An exposed patch of beta sheet asks a binder to do two kinds of chemistry at once. At this site on PqqA binding protein, leucine and valine side chains lay among charged groups, with arginine-rich loops nearby. A partner had to cover the greasy surface while leaving each neighbouring charge either in water or in suitable company.

The target sequence was: MSAAPARSAEGTRLPAHAASTPPPLPDASVPALPRGVRLHHDRVRQTWVLLAPERVLKLDAVGLAVLERVDGARTFGAIVDDLAAAYNAPREQIAADASRFLDGLIARRMVDLAR

The starting design, a helical minibinder of 72 residues, was: QSPFDAFDDEEKDRYLELHAGFFEDFKDFIEENPGRDQKDALYEFYEIKSERYKGNAPATFALRTMFLYYLN

In silico complex, binder last:
């Protein structure tokens, strides 16, 4: 996540949807995939997608890395810690990027907060 | 207001099973028909599955979602 991410999810190239930068999700939040929403490896197009009942969302490397850790049991703080270690990146940067990505999915009802 | 949300529990279970299955079935269909134009294969696959599952709302909804993804 600290590297230049893919066009839709990596770094400063993603369009901002808010006038200000909202605070990251609380570390105690527990993101989860709702019923009918799951990661899928689309081998026809050689890409990862998030399958949902009425839409299919193509994922870049950043989105995949975040969603691989979303299991309805880990806290957001734990997900961020794992990502920061895995990508050797500042925790604050990881939290901001992961929170922005997940906020977008929450707005689409493709991620819920179990807590 | 998703059509999925309107399904009862049995229909939701059927949808989830078939949704993943249609992606895998289409992958198998492509592999069995090498060299064929993918869009032509997609339309034929859709026709076959649509007829097989005619009248089954969870199945036709799941198939349509897959079809629209590969069409674009």
């Amino acid at each position: 996540m600290s590297a230049a991410p893919a066009r839709s999810a990596e770094g400063t190239r993603l369009p901002a949807h808010a006038a200000s930068t909202p605070p990251p999700l609380p570390d105690a939040s527990v993101p989860a995939l709702p019923r009918g929403v799951r990661l899928h490896h689309d081998r026809v197009r050689q890409t990862w997608v998030l399958l949902a009942p009425e839409r299919v969302l193509k994922l870049d490397a950043v989105g995949l890395a975040v969603l691989e850790r979303v299991d309805g049991a880990r806290t957001f703080g734990a997900i961020v810690d794992d990502l920061a270690a895995a990508y050797n990146a500042p925790r604050e940067q990881i939290a901001a990027d992961a929170s922005r990505f997940l906020d977008g999915l929450i707005a689409r009802r493709m991620v819920d907060l179990a807590r | 207001q998703s059509p999925f949300d309107a399904f009862d529990d049995e229909e939701k279970d059927r949808y989830l099973e078939l949704h993943a299955g249609f992606f895998e079935d289409f992958k198998d269909f492509i592999e069995e028909n090498p060299g064929r134009d993918q869009k032509d294969a997609l339309y034929e696959f859709y026709e076959i599955k649509s007829e097989r599952y005619k009248g089954n709302a969870p199945a036709t909804f799941a198939l349509r979602t897959m079809f629209l993804y590969y069409l674009n």

All the structures and outcomes here were predicted by a model, and none was measured in an experiment. Each trial made one or two replacements in the incumbent, the best binder so far, and was compared with it.

Under F23Y+Q38L, predicted affinity for the target held about steady, and the starting design remained the incumbent. In the binder's first helix, F23 lay against target H40, L51 and V56, and tyrosine kept H40 and L51 but lost V56. In the second helix, leucine settled against target V44, which Q38 had only grazed. A small loss may have cancelled a small gain, or neither may have mattered.

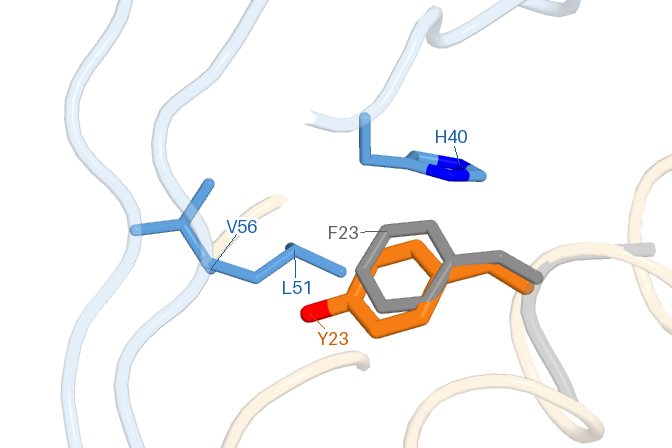
F23Y beside target H40, L51 and V56, with the old side chain in gray, the new one in orange and target residues in blue. In every panel, a dashed line is a polar contact in that particular model; only those that persist from model to model count as bonds in the text.

With F4I applied, modelled binding was sharply reduced. F4, in the binder's opening loop, had rested on target P53, and the variant could not be placed on the target with confidence. Aromatic rings often stack well on proline, so branched isoleucine may have offered the hydrophobicity without the necessary flat face.

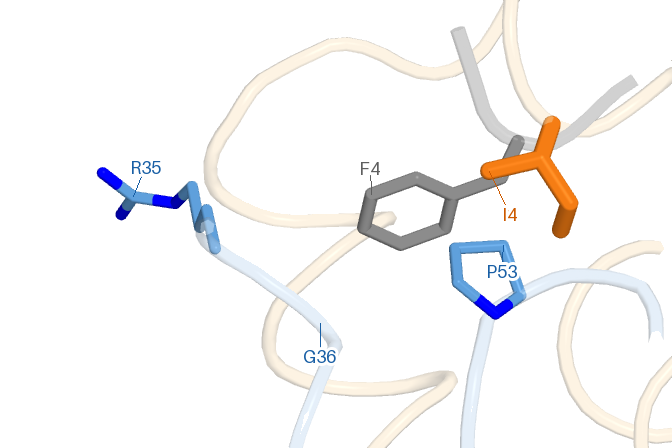
F4I with target R35, G36 and P53.

F4V+E24I was expected to weaken binding greatly. The pair removed the ring on target P53 and a first-helix glutamate that just brushed target H40, and no reliable complex emerged. The loss of F4 was the natural suspect after the previous trial, though a contribution from E24I could not be excluded.

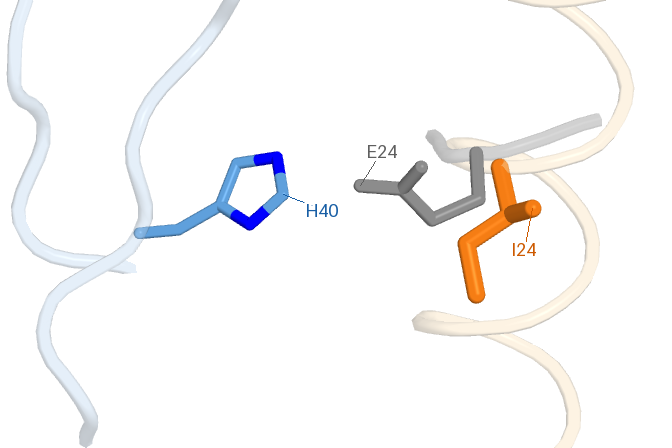
E24I near target H40, with the variant laid onto the incumbent's pose.

When Y70Q was introduced into the incumbent, computed binding declined steeply. From the binder's third helix, Y70 had hydrogen-bonded to target D42, leaned on D42, V44 and R45, and made a backbone hydrogen bond with R45. The glutamine variant had no dependable bound structure. Glutamine can form hydrogen bonds too, but it probably could not match the reach and broad surface of tyrosine.

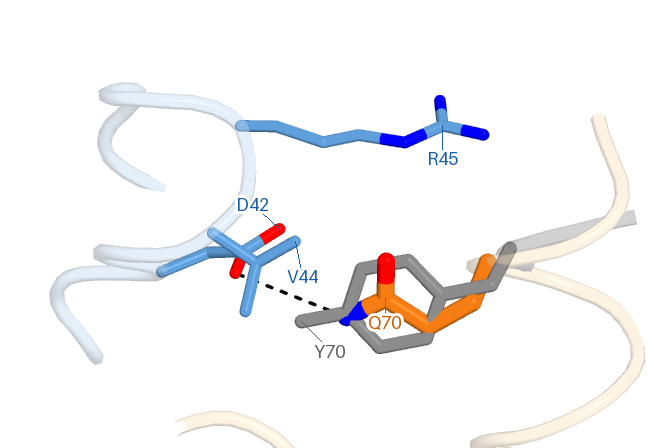
Y70Q with target D42, V44 and R45.

Against the incumbent, D13E likely lost on binding, and by a wide margin. D13, in the binder's first helix, formed a salt bridge with target R35, and so did the glutamate. The contacts did not explain the loss, although the extra methylene might have made the pairing harder to hold.

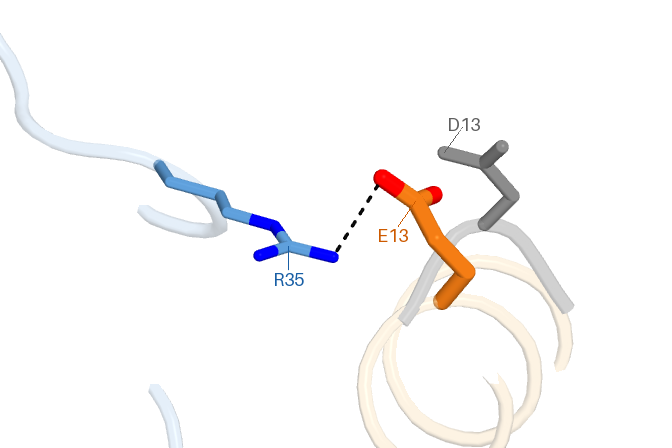
D13E beside target R35.

Under H19Y+Y70R, predicted affinity went down. In the binder's first helix, H19 had touched target L51. Tyrosine kept that contact, added A52, and hydrogen-bonded to the target backbone at A52 and R55. The new arginine formed a salt bridge with target D42 and retained the V44 contact and the backbone bond to R45, but brought its positive charge close to that of R45. Binder Y15 also lost its bond to the backbone of target P53, and binder Y69 left target V49. Repulsion was a plausible cost, but neither replacement was tested alone.

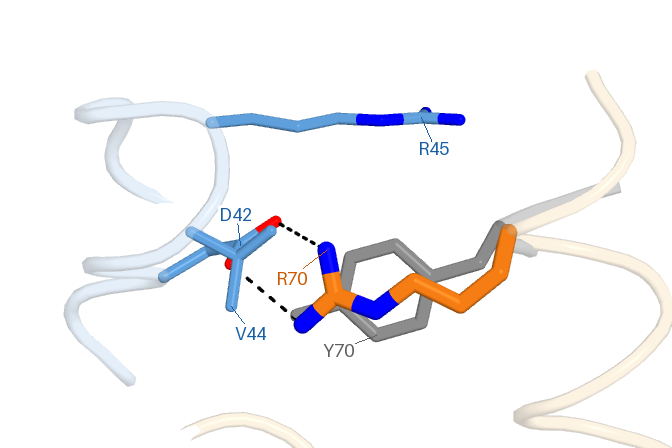
Y70R among target D42, V44 and R45.

With K12D+Y70K applied, binding was predicted to be much reduced. K12, in the binder's first helix, had lain along target R35, while binder Y70 had engaged target D42, V44 and R45. An acid near an arginine and a lysine near an aspartate looked complementary on paper, yet the model found no convincing arrangement. This trial alone could not apportion the damage.

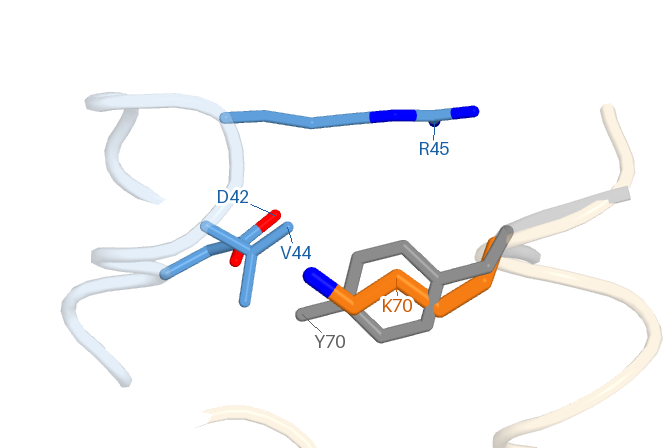
Y70K near target D42, V44 and R45, with the variant superimposed on the incumbent's pose.

D9Q was expected to weaken binding. Early in the binder's first helix, D9 had held target R35 through a salt bridge and a backbone hydrogen bond, whereas neutral glutamine hardly reached it. Binder K12 also came away from that arginine, and binder Y15 lost its bond to the backbone of target P53. The negative charge seemed to help seat this whole stretch of helix.

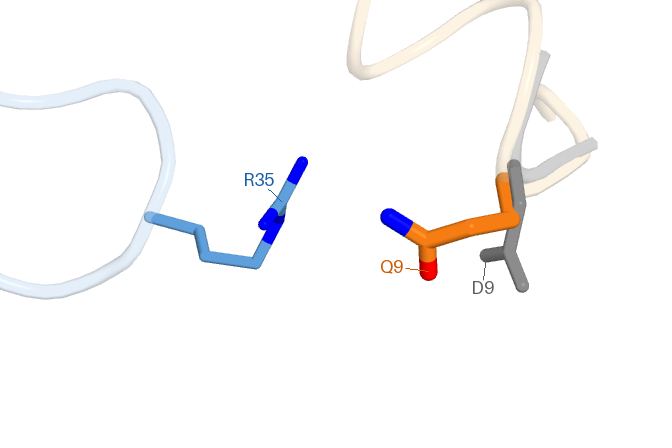
D9Q beside target R35.

When Y69L was introduced, modelled binding fell a long way. Y69, in the binder's third helix, had spread across target D42, R45, V49, V56 and K58, with a hydrogen bond to D42 and a backbone hydrogen bond to R45. Leucine kept only the contact with V56. It apparently suited the greasy part of this patch but lacked the length and polar tip to serve the rest.

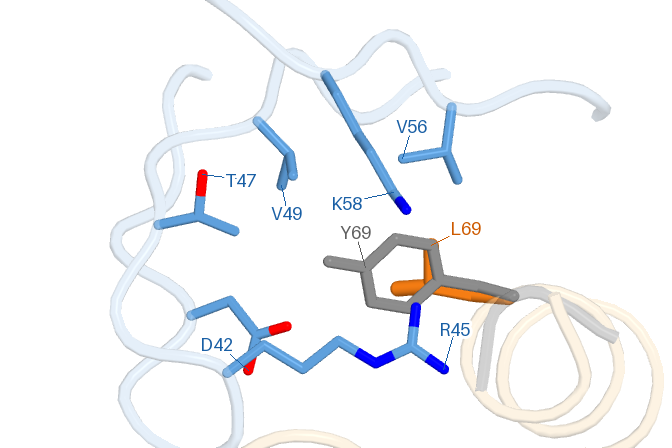
Y69L with target D42, R45, T47, V49, V56 and K58.

Against the incumbent, Y69D was predicted to lose heavily on binding. No trustworthy complex was available to inspect. Target R45 and K58 might have welcomed an acid, but aspartate gave up the ring's broad packing and put a negative charge where target D42 had found a hydrogen-bond donor. Either change could have hurt.

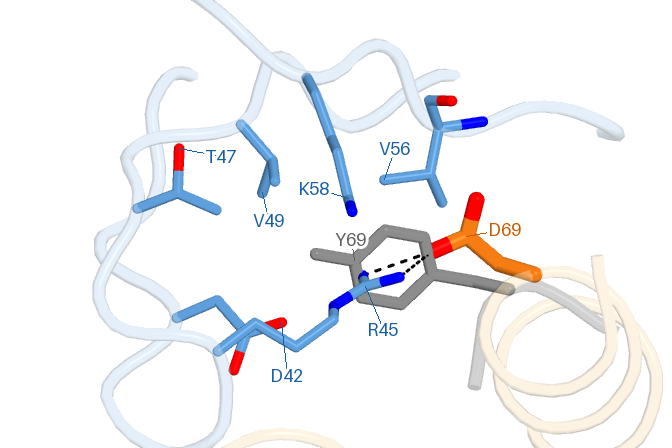
Y69D with target D42, R45, T47, V49, V56 and K58.

Under Y70K alone, computed affinity dropped sharply. As with K12D+Y70K, the binder's placement became uncertain, so this replacement was enough to cause a large loss without K12D. A flexible, positive side chain was apparently a poor substitute for a ring lying against target D42, V44 and the equally positive R45.

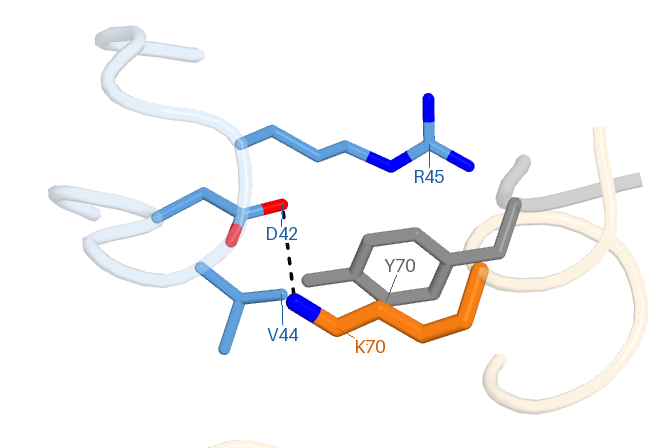
Y70K beside target D42, V44 and R45.

With H19L applied, predicted binding was greatly enhanced, and the variant became the incumbent. Leucine sat against target L51 just as histidine had, but its neighbours adjusted. Binder F4 gained contact with target G36, binder D9 added packing against target R35, and binder Y15 moved its hydrogen bond from the backbone of target P53 to that of A52. A fully nonpolar side chain probably matched L51 better than a polar imidazole, letting the helix settle more favorably.

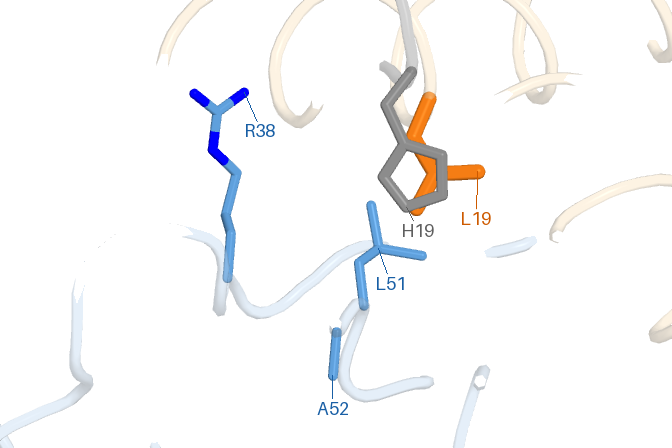
H19L with target R38, L51 and A52.

T65S+Y69N, made with H19L now in place, was expected to weaken binding severely. In the binder's third helix, T65 had pressed on target E54 and R55, while serine only skimmed those residues and V56. Asparagine kept the tyrosine's backbone bond to target R45 and its contact with V56, but lost the D42 hydrogen bond and the remaining packing. Both side chains shrank, and a new bond from binder Y15 to the backbone of target E54 evidently did not compensate.

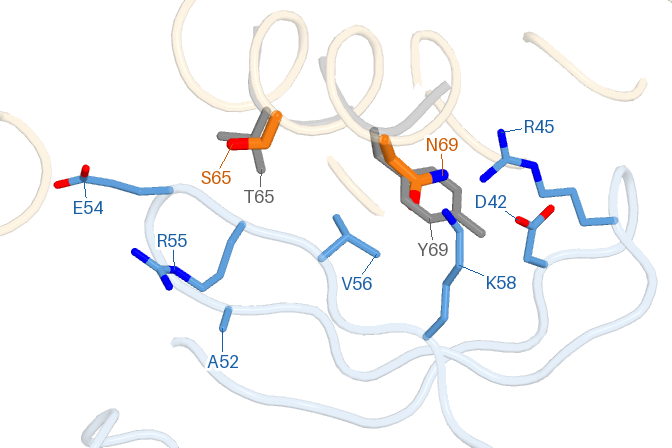
T65S+Y69N with target D42, R45, A52, E54, R55, V56 and K58.

When L19W+F61N was introduced into the incumbent, computed binding declined. Tryptophan reached target L51 and V56 and bonded to the backbone of A52, but binder Y15 lost its hold on A52, and binder L16 left target V37. In the third helix, F61 had covered target P53 and E54, and asparagine gave up P53 while gaining a hydrogen bond to E54. The bulky indole may have displaced useful neighbours, or the missing phenyl ring may have mattered more.

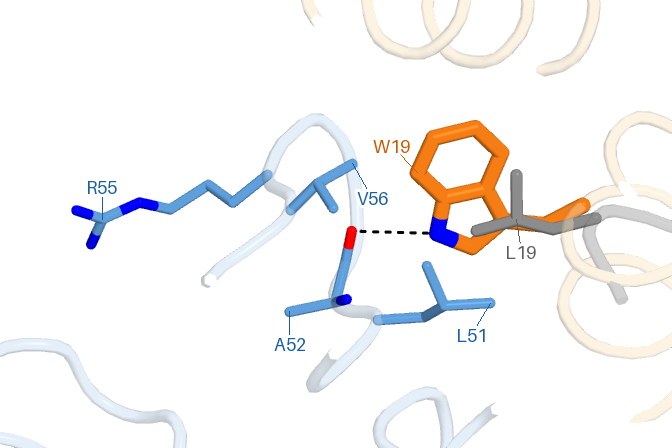
L19W with target L51, A52, R55 and V56.

Against the incumbent, D13S lost badly on predicted binding. Serine made no lasting contact with the target, so the salt bridge to target R35 disappeared, and binder D9 lost its own bridge and packing there too. The two aspartates seemed to work together. Taken with D13E, this suggested that position 13 needed both the charge and the length of aspartate.

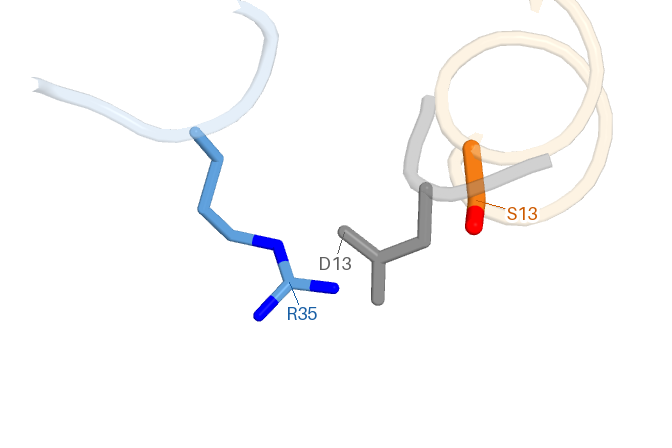
D13S beside target R35.

Under K27R, modelled affinity stayed about level, and the replacement was not kept. K27, in the binder's first helix, lay against target R43. Arginine added contact with target V44 but brought its charge near R43, so extra packing may have been offset by repulsion.

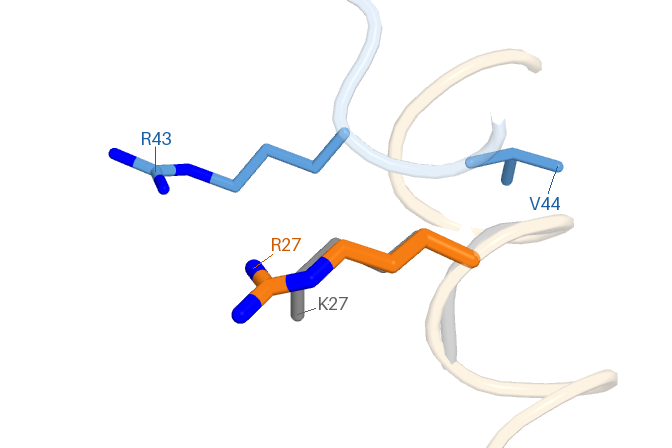
K27R with target R43 and V44.

With L16V+M23 replacing phenylalanine, that is, L16V+F23M, binding was predicted to be enhanced, and both replacements joined H19L in the incumbent. In the first helix, valine kept the leucine's contacts with target G36, R38 and L51 but dropped V37. Methionine kept the phenylalanine's contacts with target H40, D42 and L51 but dropped V56, which binder L19 now reached. Binder Y15 gained a bond to the backbone of target E54, while binder E24 lost its bond and packing with target H40, and binder Y69 left target V49. Slimmer side chains may have let the helix fit the sheet better, though neither could be credited separately.

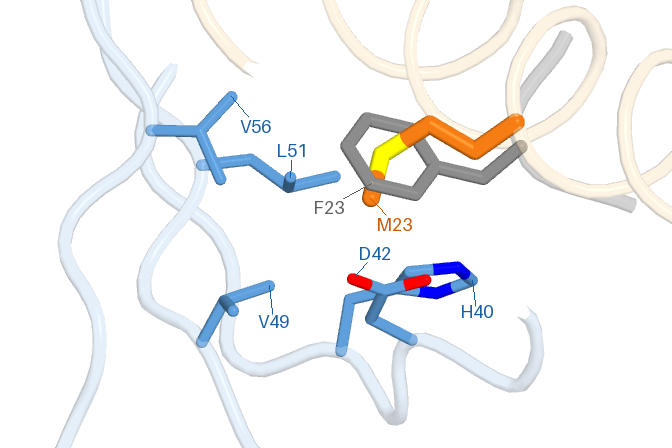
F23M with target H40, D42, V49, L51 and V56.

S2A was expected to leave binding roughly as it was, and the incumbent kept its serine. In the binder's opening loop, S2 had hydrogen-bonded to target E54, whereas alanine found no consistent partner. Binder A20 and E24 gained contact with target H40. A bond so near the end of the chain may have been worth little, or the new packing may have made up for it.

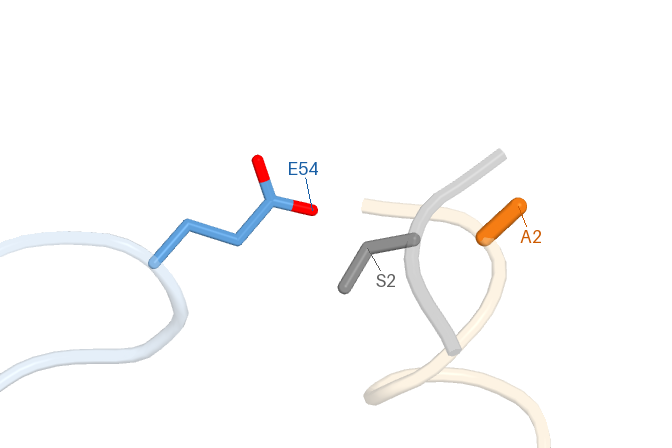
S2A beside target E54.

When Y69W+Y70V was introduced, predicted binding declined. Tryptophan preserved the interactions of binder Y69, including the hydrogen bond to target D42, and added target V49. Valine kept only the backbone bond to target R45. Elsewhere, binder E24 regained its hold on target H40, but binder L19 and F26 lost target V56 and V44, respectively. The contacts pointed toward Y70V as the costlier replacement, although the pairing left that unproven.

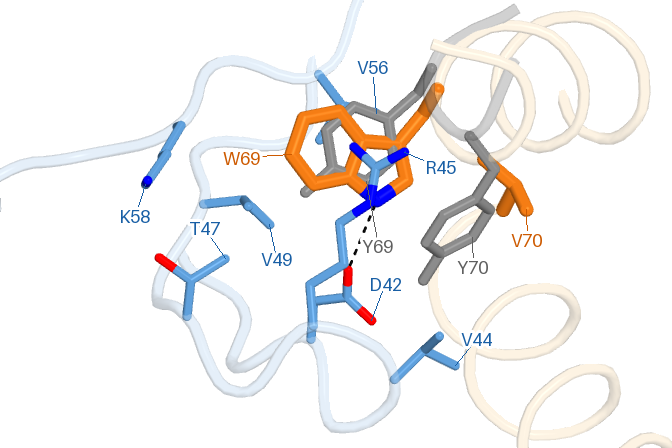
Y69W+Y70V with target D42, V44, R45, T47, V49, V56 and K58.

The best design overall carried L16V+H19L+F23M. It ranked far above the start in predicted binding, and its interface was modelled with confidence.

Its sequence was: QSPFDAFDDEEKDRYVELLAGFMEDFKDFIEENPGRDQKDALYEFYEIKSERYKGNAPATFALRTMFLYYLN

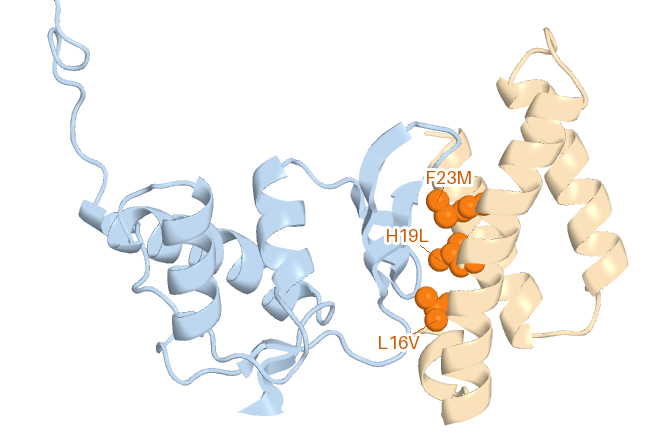
The whole final complex, with the target in pale blue, the binder in pale orange and the side chains from L16V+H19L+F23M as orange spheres.

For this target, the predictions favored a nonpolar centre flanked by precise anchors. Over target L51, the best binder offered moderately sized hydrophobic side chains: leucine at 19, which had the clearest support, and valine at 16 with methionine at 23, supported as a pair. Larger aromatics at 19 added hydrogen bonds but appeared only in pairs that lost ground. At target R35, the predictions favored aspartates at binder positions 9 and 13. Neutral replacements were costly at both, and even glutamate fared poorly at 13.

The other anchors were aromatic, with binder F4 against target P53, and binder Y69 and Y70 supplying both broad packing and hydrogen bonds around target D42 and R45. Tryptophan at 69 remained an open question, while binder positions 2 and 27 tolerated the modest changes tried. The predictions argued against trading those anchoring rings for smaller aliphatic or polar side chains, and against putting a positive charge at binder position 70, where target D42 came with R45 close beside it.